The target is the anti-sigma F factor antagonist from Methanobrevibacter.

Target sequence: MELIKNKDESSLDVKIIGRLDTNTAPILEKELSNDLPDIKELTFDFEELFYISSAGLRVILSTQKIMNAQGKMLIKNVNGLVMEVFDATGFVDILTIE

Starting nanobody, numbered sequentially along its chain: EVQLVESGGGLVQPGGSLRLSCAASGFTADITVDSWVRQAPGKGLEWIGRIIEDIPTTYNPSLKSLVTISRDNSKNTLYLQMNSLRAEDTATYYCAKLVVNDLPGGGQSLKYYWGQGTTVTVSS

Folding the sequences together gives this model.
């Protein structure tokens, strides 16, 4: 898994490349805990995210909870496989996806 | 062994309020999604709302002003508060739990569990 981060004042863009699974989800969570303070607009780019496990879903869920309190979170470029998981779990009801 | 047990149904007058409970036991899951669903006599299922872990509840827009879903994690219990009840709210009310677990070879197991339902009758 690779993360490409761009932070500019109160905006943070995060591109996730590869897999969000039990091994990599904690890495994303730690990086976000360092970067999210003072962020008002968070954007995830899932263009190259090819797999998400329940551990990955939990990190996305907790990040949405944080951003509900301090700003907005947007997810873009979700592929069909990941979108199918979001639909089946109801995550589409709580996430902003383009 | 897994169980979902609804309770709190009964007869209520129009304009009244009622709180339903759903006690869950025996579940092991990586992610859980809890829902309330109802079925009026002779009708299809109607989703009322959904709560994903501790994220704020999403509601069916047509019912949003009449209902509140909450969860007490210490009791592993889901609640449905209904207010200003009308005759058309007469239905059997079910709780449902979607259990999400990762599979060893990749992908996820998604399985719905349903309670037996509790009947609410709104009689004018």
């Amino acid at each position: 898994m690779e993360l490409i981060k761009n932070k500019d004042e109160s905006s943070l863009d995060v591109k996730i490349i590869g897999r969000l699974d039990t091994n990599t989800a904690p890495i994303l969570e730690k990086e976000l805990s360092n970067d999210l303070p003072d962020i008002k607009e968070l954007t995830f780019d899932f263009e190259e995210l090819f797999y998400i496990s329940s551990a990955g879903l939990r990190v996305i869920l907790s990040t949405q909870k944080i951003m509900n309190a301090q700003g907005k979170m947007l997810i873009k470029n979700v592929n069909g496989l990941v979108m199918e998981v979001f639909d089946a779990t109801g995550f589409v009801d709580i996430l902003t996806i383009e | 062994e897994v169980q979902l047990v609804e309770s709190g149904g009964g007869l209520v007058q129009p304009g009244g309020s009622l709180r339903l409970s759903c006690a869950a036991s025996g579940f092991t899951a990586d992610i859980t999604v809890d829902s309330w669903v109802r079925q009026a006599p002779g009708k299809g299922l109607e989703w009322i709302g959904r709560i994903i872990e501790d994220i704020p509840t999403t509601y069916n827009p047509s019912l949003k002003s009449l209902v509140t879903i909450s969860r007490d994690n210490s009791k592993n219990t889901l609640y449905l508060q209904m207010n200003s009840l009308r005759a058309e709210d007469t239905a059997t009310y079910y709780c449902a739990k979607l259990v999400v677990n990762d599979l060893p070879g990749g992908g996820q197991s998604l399985k719905y569990y349903w309670g037996q339902g509790t009947t609410v009758t709104v009689s004018s």

None of these binders has been made or tested; their structures and binding effects are all predictions.

## Round 1: G107→S

Problem: G107, in the binder's CDR3 loop, makes a backbone hydrogen bond to target Y51. Would the G107→S variant bind more weakly or more strongly than the starting design?

Solution: Probably neither; predicted binding is roughly equal. Serine loses the hydrogen bond and only grazes Y51, suggesting that the bond contributes little here. The starting sequence remains the working design.

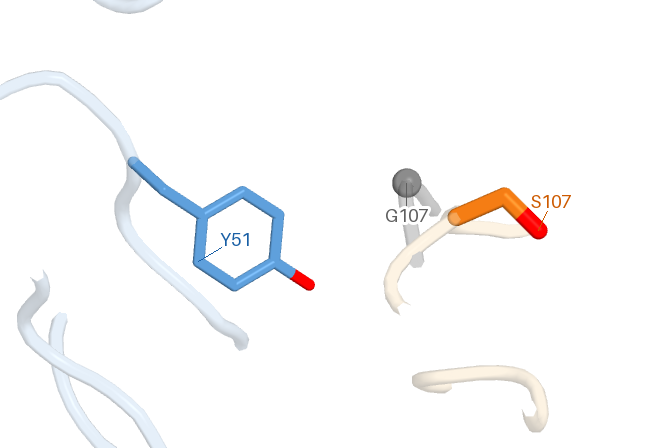
G107→S beside target Y51, with the old side chain in gray, the new one in orange and the target in blue. The close-ups each come from a single predicted structure, whose polar contacts are dashed; a bond that most other predictions lack is treated as absent in the text.

## Round 2: I52→G/G106→N

Problem: Binder I52, in CDR2, packs against target L61, G90, F91 and I94, while G106 in CDR3 brushes target Y51. How would I52→G/G106→N affect complex formation?

Solution: It is predicted to leave complex formation about the same, and neither mutation is kept. G52 has no lasting contact, but N106 hydrogen-bonds to target R19 and rests against Y51. Gains in one loop may offset losses in the other.

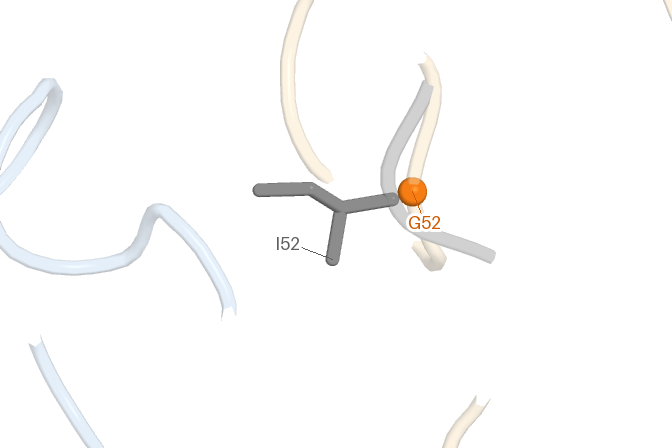
I52→G, with the old binder laid onto the new pose and no target residue near enough to draw.

## Round 3: D102→L/L110→V

Problem: In CDR3, binder D102 lies against target S53 and S54, hydrogen-bonding to the side chain and backbone of S54. Binder L110 touches target A88. How would you rate D102→L/L110→V for binding?

Solution: Harmful, according to the prediction, so the working design stands. The variant cannot be placed reliably on the target, leaving its contacts unknown. Leucine cannot make aspartate's side-chain hydrogen bonds, which is a plausible cause, but L110→V may share the blame.

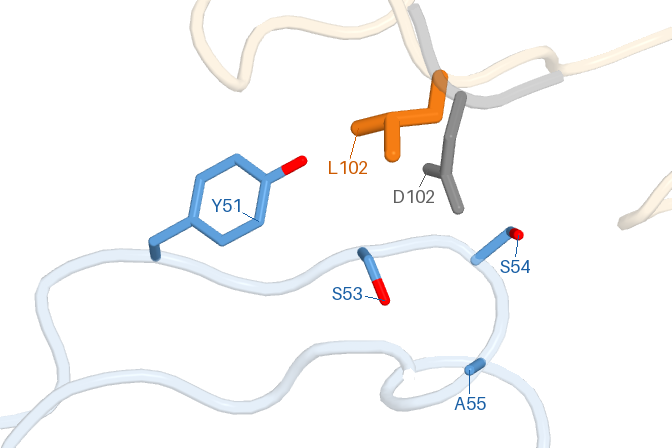
D102→L, with the variant laid onto the earlier pose beside target Y51, S53, S54 and A55.

## Round 4: V33→L

Problem: Binder V33, in CDR1, just reaches target T89. Would V33→L weaken or strengthen binding?

Solution: Probably neither; the two designs are predicted to bind alike, and valine stays. Leucine reaches target G90, but binder R50 loses its contact with that residue. Along with other small shifts, this looks like an even trade.

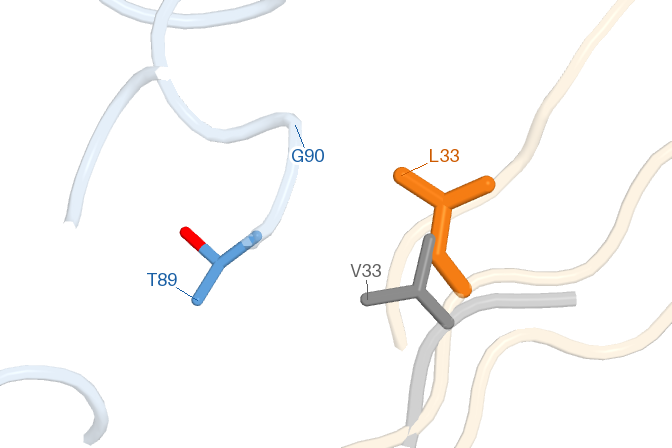
V33→L beside target T89 and G90.

## Round 5: Q108→L

Problem: Binder Q108, in CDR3, hydrogen-bonds to the backbone of target I52. What would Q108→L do to complex formation?

Solution: Complex formation is predicted to be strongly favoured, and this variant becomes the working design. Leucine gives up the hydrogen bond and settles against target S53, S54 and V85, while binder Y112 gains a hydrogen bond to the backbone of target A88. Burying a nonpolar side chain beside V85 probably pays better than a polar bond that competes with water.

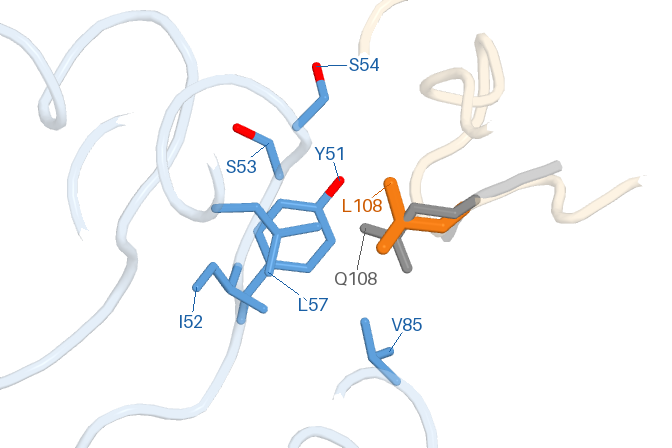
Q108→L among target Y51, I52, S53, S54, L57 and V85.

## Round 6: I55→W/L108→I

Problem: Binder I55, in CDR2, contacts target L61, K65 and I94, and binder L108 contacts target S53, S54 and V85. How does I55→W/L108→I rate as a change to binding?

Solution: Neutral, by prediction, and the pair is set aside. W55 adds target Q64 to its contacts, whereas I108 only skims the patch that leucine occupies. A gain at 55 could be cancelling a looser fit at 108, though this round cannot separate them.

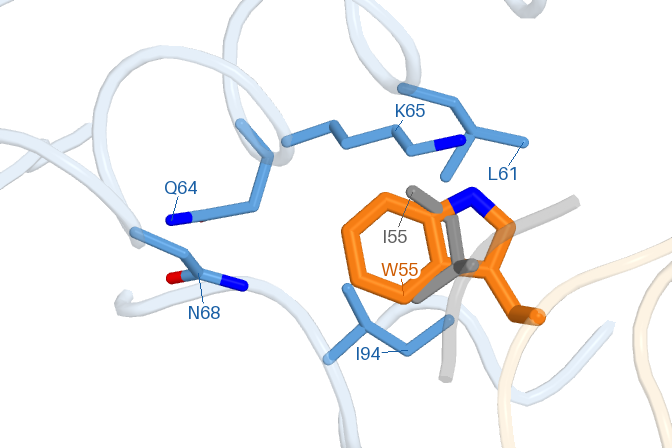
I55→W beside target L61, Q64, K65, N68 and I94.

## Round 7: G107→H

Problem: Binder G107 still hydrogen-bonds to target Y51 through its backbone. Would the G107→H variant bind more weakly or more strongly than the working design?

Solution: Roughly equal binding is expected, so glycine stays. Histidine makes only glancing contact with Y51, but the backbone of binder G106 picks up a hydrogen bond to it, which may compensate.

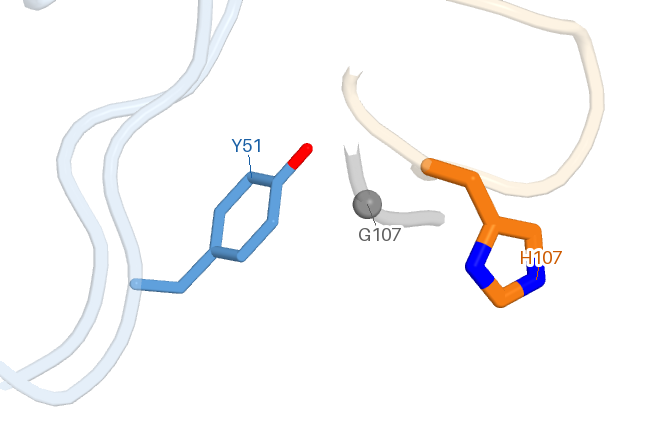
G107→H next to target Y51.

## Round 8: I31→F

Problem: In the working design, I31 of CDR1 rests against target S54. What effect would I31→F have on complex formation?

Solution: Complex formation is predicted to be favoured, and F31 is carried forward. The ring contacts target L57, R58 and L61 along a helix, as well as F91. Covering this largely hydrophobic surface seems to outweigh the contacts that binder D30 and L108 lose with target S54.

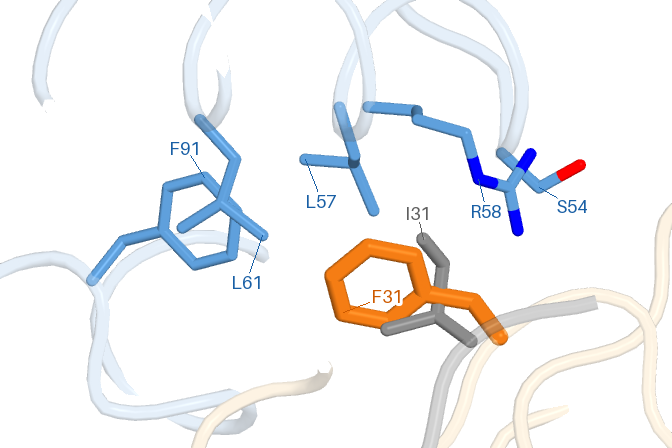
I31→F among target S54, L57, R58, L61 and F91.

## Round 9: I55→W/G107→S

Problem: Binder I55 now touches target L61 and K65, and the backbone of binder G107 bonds to target Y51. How would you rate I55→W/G107→S?

Solution: Beneficial to predicted binding, and both mutations join the working design. W55 spreads over target L61, Q64, K65 and I94, and S107 retains the bond to Y51. Binder G106 also gains a backbone hydrogen bond to target R19. Tryptophan's broad ring is a plausible contributor, but neither mutation is tried alone in this background, so the credit belongs to the pair.

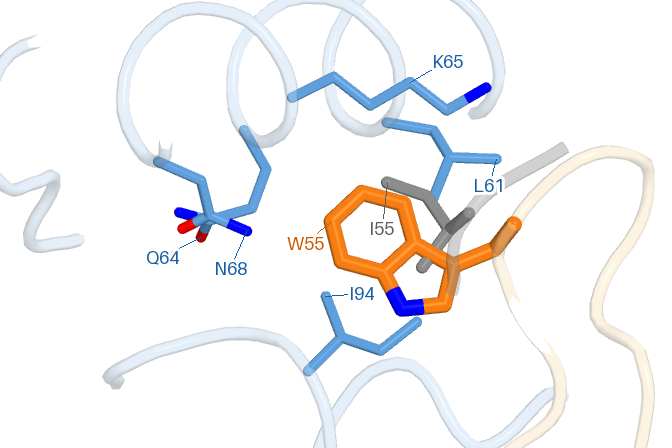
I55→W with target L61, Q64, K65, N68 and I94 around it.

## Round 10: L108→Q/L110→F

Problem: Binder L108 sits against target Y51, S53 and V85, while binder L110 lightly brushes target V85 and A88. Would L108→Q/L110→F make binding weaker or stronger?

Solution: Much weaker, the prediction says, and both leucines stay. Q108 touches Y51 and restores its bond to the backbone of target I52, but leaves S53 and V85. Although F110 meets V85, binder G106 and S107 lose their hydrogen bonds to the target. Round 5 points to the loss of L108 as a likely cause, without clearing F110.

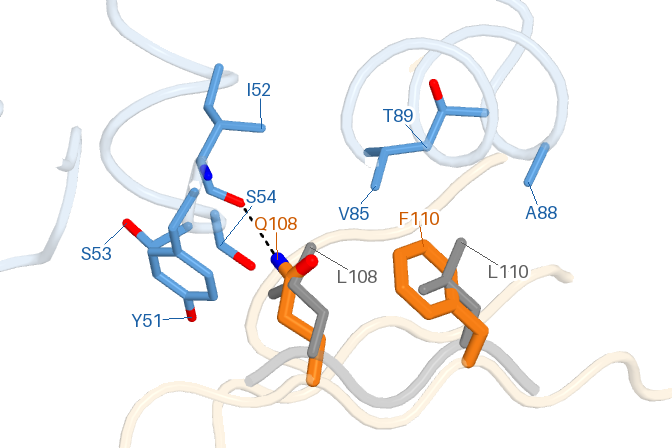
L108→Q/L110→F near target Y51, I52, S53, S54, V85, A88 and T89.

## Round 11: W55→L

Problem: Binder W55 covers target L61, Q64, K65 and I94. How would complex formation respond to W55→L?

Solution: It is predicted to be disfavoured, so tryptophan is retained. Leucine holds on to L61 and K65 but misses Q64 and I94. Hydrophobic character alone appears insufficient here; the breadth of the indole ring probably helps it span the helical surface.

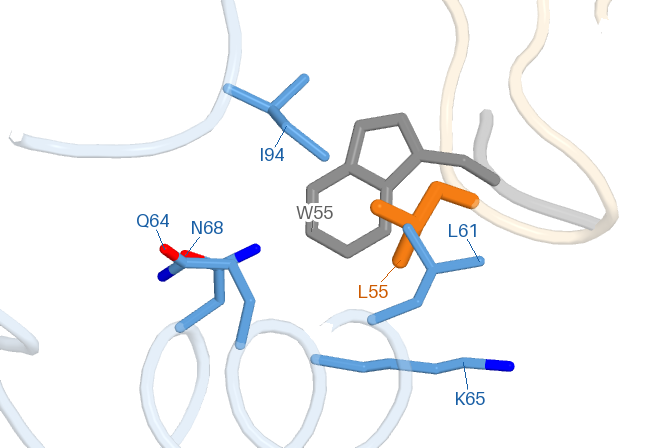
W55→L facing target L61, Q64, K65, N68 and I94.

## Round 12: D30→E/L108→I

Problem: Binder D30, in CDR1, makes a backbone hydrogen bond to target R58, and binder L108 contacts target Y51, S53 and V85. How does D30→E/L108→I rate for binding?

Solution: It is expected to be harmful and is not adopted. E30 preserves the backbone bond, while I108 keeps S53 and V85 but loses Y51. Isoleucine branches closer to the backbone than leucine and may fit less well, although a cost from E30 cannot be excluded.

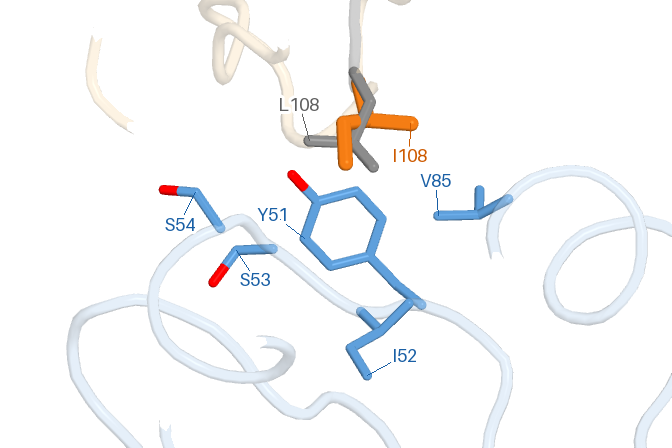
L108→I beside target Y51, I52, S53, S54 and V85.

## Round 13: T32→S

Problem: Binder T32, in CDR1, makes no consistent contact with the target. Would the T32→S variant bind less tightly or more tightly?

Solution: Probably neither; computed binding is about equal, and threonine stays. Serine does not engage the target either, so removing a methyl group presumably changes little at the interface.

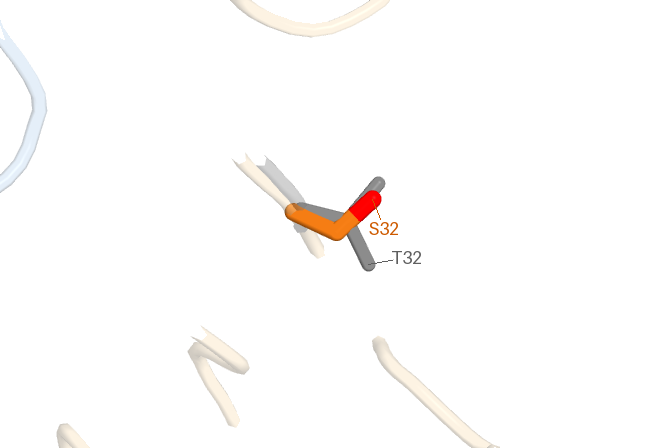
T32→S, with no target residue close enough to show.

## Round 14: S107→T

Problem: The backbone of binder S107 hydrogen-bonds to target Y51. What do you predict S107→T does to complex formation?

Solution: Complex formation is predicted to be essentially unaffected, and serine remains. Threonine loses the bond and only brushes Y51. Together with rounds 1 and 7, this suggests a tolerant position whose hydrogen bond is dispensable.

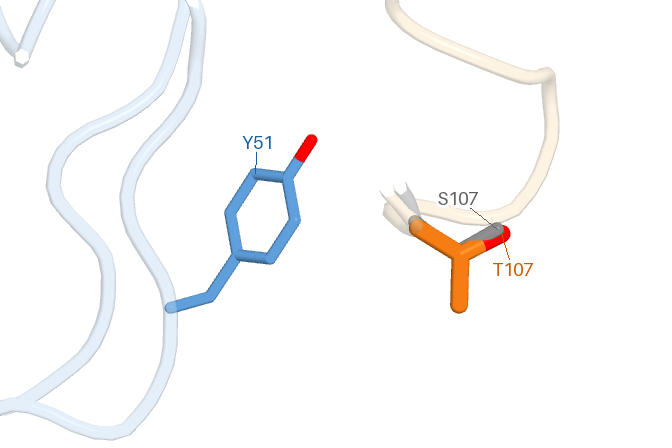
S107→T alongside target Y51.

## Round 15: V33→H

Problem: Binder V33 now packs against target T89. How would you rate V33→H as a change to binding?

Solution: Very harmful, by prediction, so valine is kept. Histidine scarcely contacts T89; binder I52 also loses target I94, and binder L108 loses target Y51. Since the larger leucine is tolerated in round 4, albeit in an earlier design, the polarity or rigid shape of the ring is a likelier cause than size alone.

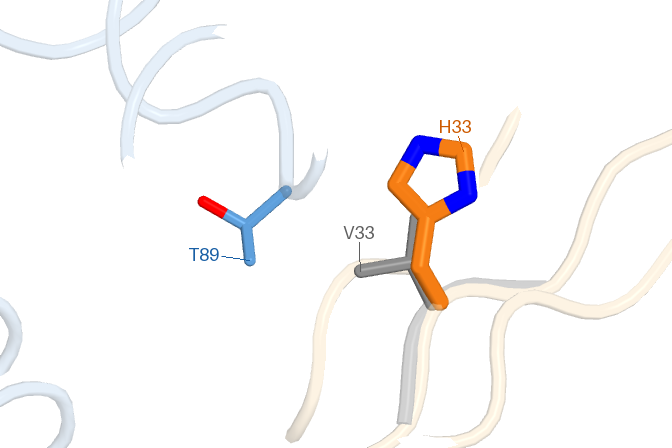
V33→H next to target T89.

## Round 16: F31→E

Problem: Binder F31 lies against target L57, R58 and F91. Would the F31→E variant bind more weakly or more strongly than the working design?

Solution: Far more weakly, as modelled, and F31 stays. Glutamate forms a salt bridge with R58, but the ring's packing disappears, as does the backbone bond from binder D30 to R58. One charge pair apparently cannot repay the loss of hydrophobic cover over L57 and F91.

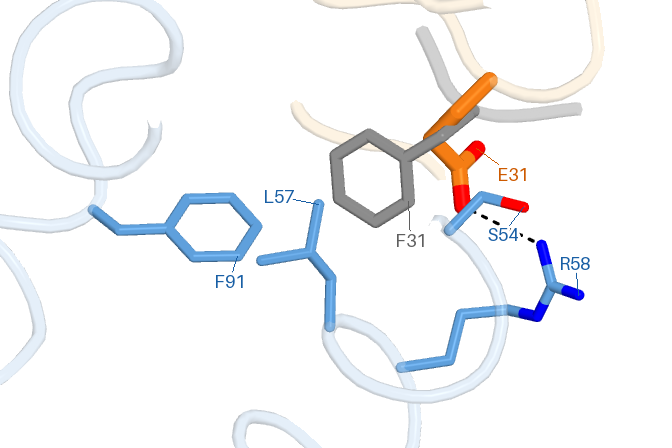
F31→E among target S54, L57, R58 and F91.

## Round 17: L108→F

Problem: Binder L108 touches target Y51, S53 and V85. How would L108→F affect complex formation?

Solution: Complex formation is predicted to be strongly disfavoured, leaving the working design unchanged. Phenylalanine retains only V85, and binder G106 loses its hydrogen bond to target R19. This site seems to select for shape as well as hydrophobicity, and a bulky, flat ring may disturb the surrounding loop.

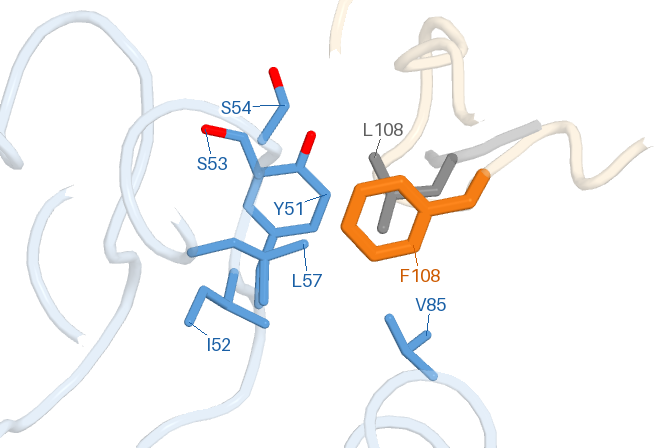
L108→F among target Y51, I52, S53, S54, L57 and V85.

## Round 18: P56→G

Problem: Binder P56, next to W55 in CDR2, has no persistent target contact. How does P56→G rate for binding?

Solution: Beneficial, according to the prediction, and G56 enters the working design. Glycine merely grazes target I94, so its own contacts do not explain the gain. Binder I52 and E53 now reach target L61 and binder T58 meets target D93, although W55 loses I94 and binder L98 loses target A88. Removing proline's backbone constraint may let CDR2 settle more comfortably.

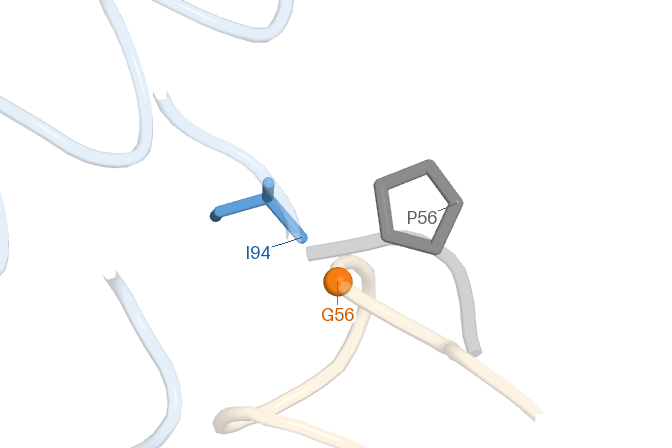
P56→G near target I94, with the old binder laid onto the new pose.

## Round 19: R50→Q

Problem: Binder R50, in CDR2, rests on target G90 and forms a salt bridge with target D93. Would R50→Q weaken or strengthen binding?

Solution: Weaker binding is expected, so arginine stays. Glutamine makes only faint contact with target T89, G90 and D93, and binder I52 and E53 slip off target L61. The shorter, uncharged side chain cannot form the salt bridge, which probably helps hold CDR2 in place.

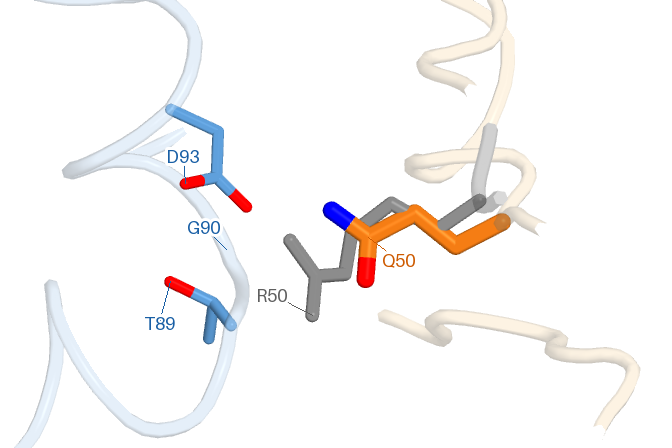
R50→Q beside target T89, G90 and D93.

## What the predictions favour

The best design overall comes from round 18 and carries I31→F/I55→W/P56→G/G107→S/Q108→L. It is predicted to bind far better than the starting nanobody, and its interface is modelled with confidence.

Final sequence: EVQLVESGGGLVQPGGSLRLSCAASGFTADFTVDSWVRQAPGKGLEWIGRIIEDWGTTYNPSLKSLVTISRDNSKNTLYLQMNSLRAEDTATYYCAKLVVNDLPGGSLSLKYYWGQGTTVTVSS

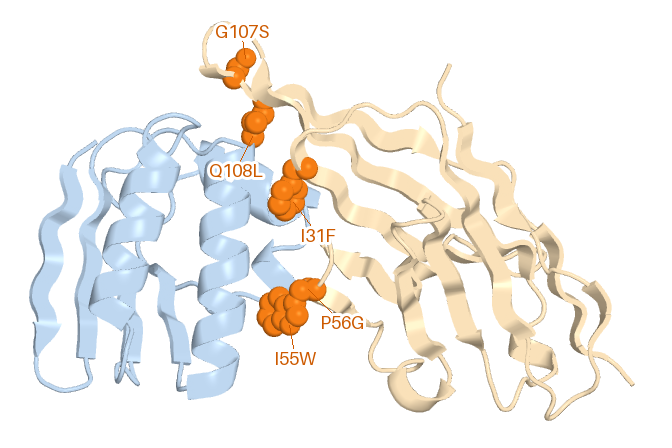
The whole final complex, with the target in pale blue, the binder in pale orange and side chains that differ from the start as orange spheres.

Above all, the predictions favour hydrophobic side chains shaped to their sites. Leucine at binder position 108, against target Y51, S53 and V85, brings the largest predicted gain. Aromatic rings suit the helical surface: binder F31 covers target L57, R58 and F91, and binder W55 lies along target L61, Q64, K65 and N68. Binder position 33, beside target T89, suits an aliphatic residue, and glycine is preferred to proline at 56.

Around this packing, the predictions favour keeping binder R50 paired with target D93. The final model also has binder D102 hydrogen-bonded to target S54, binder E53 paired with target R58, and binder I52 against target L61, G90, F91 and I94, though no round isolates their contributions. Binder positions 32 and 107 tolerate the single mutations tried.

The binder changes to avoid, on these predictions, are glutamate at 31, histidine at 33, glutamine at 50, the smaller leucine at 55, and glutamine or phenylalanine at 108, where even isoleucine is doubtful. At 31 and 108 especially, well-fitted nonpolar packing is expected to be worth more than the salt bridge or hydrogen bond that replaces it.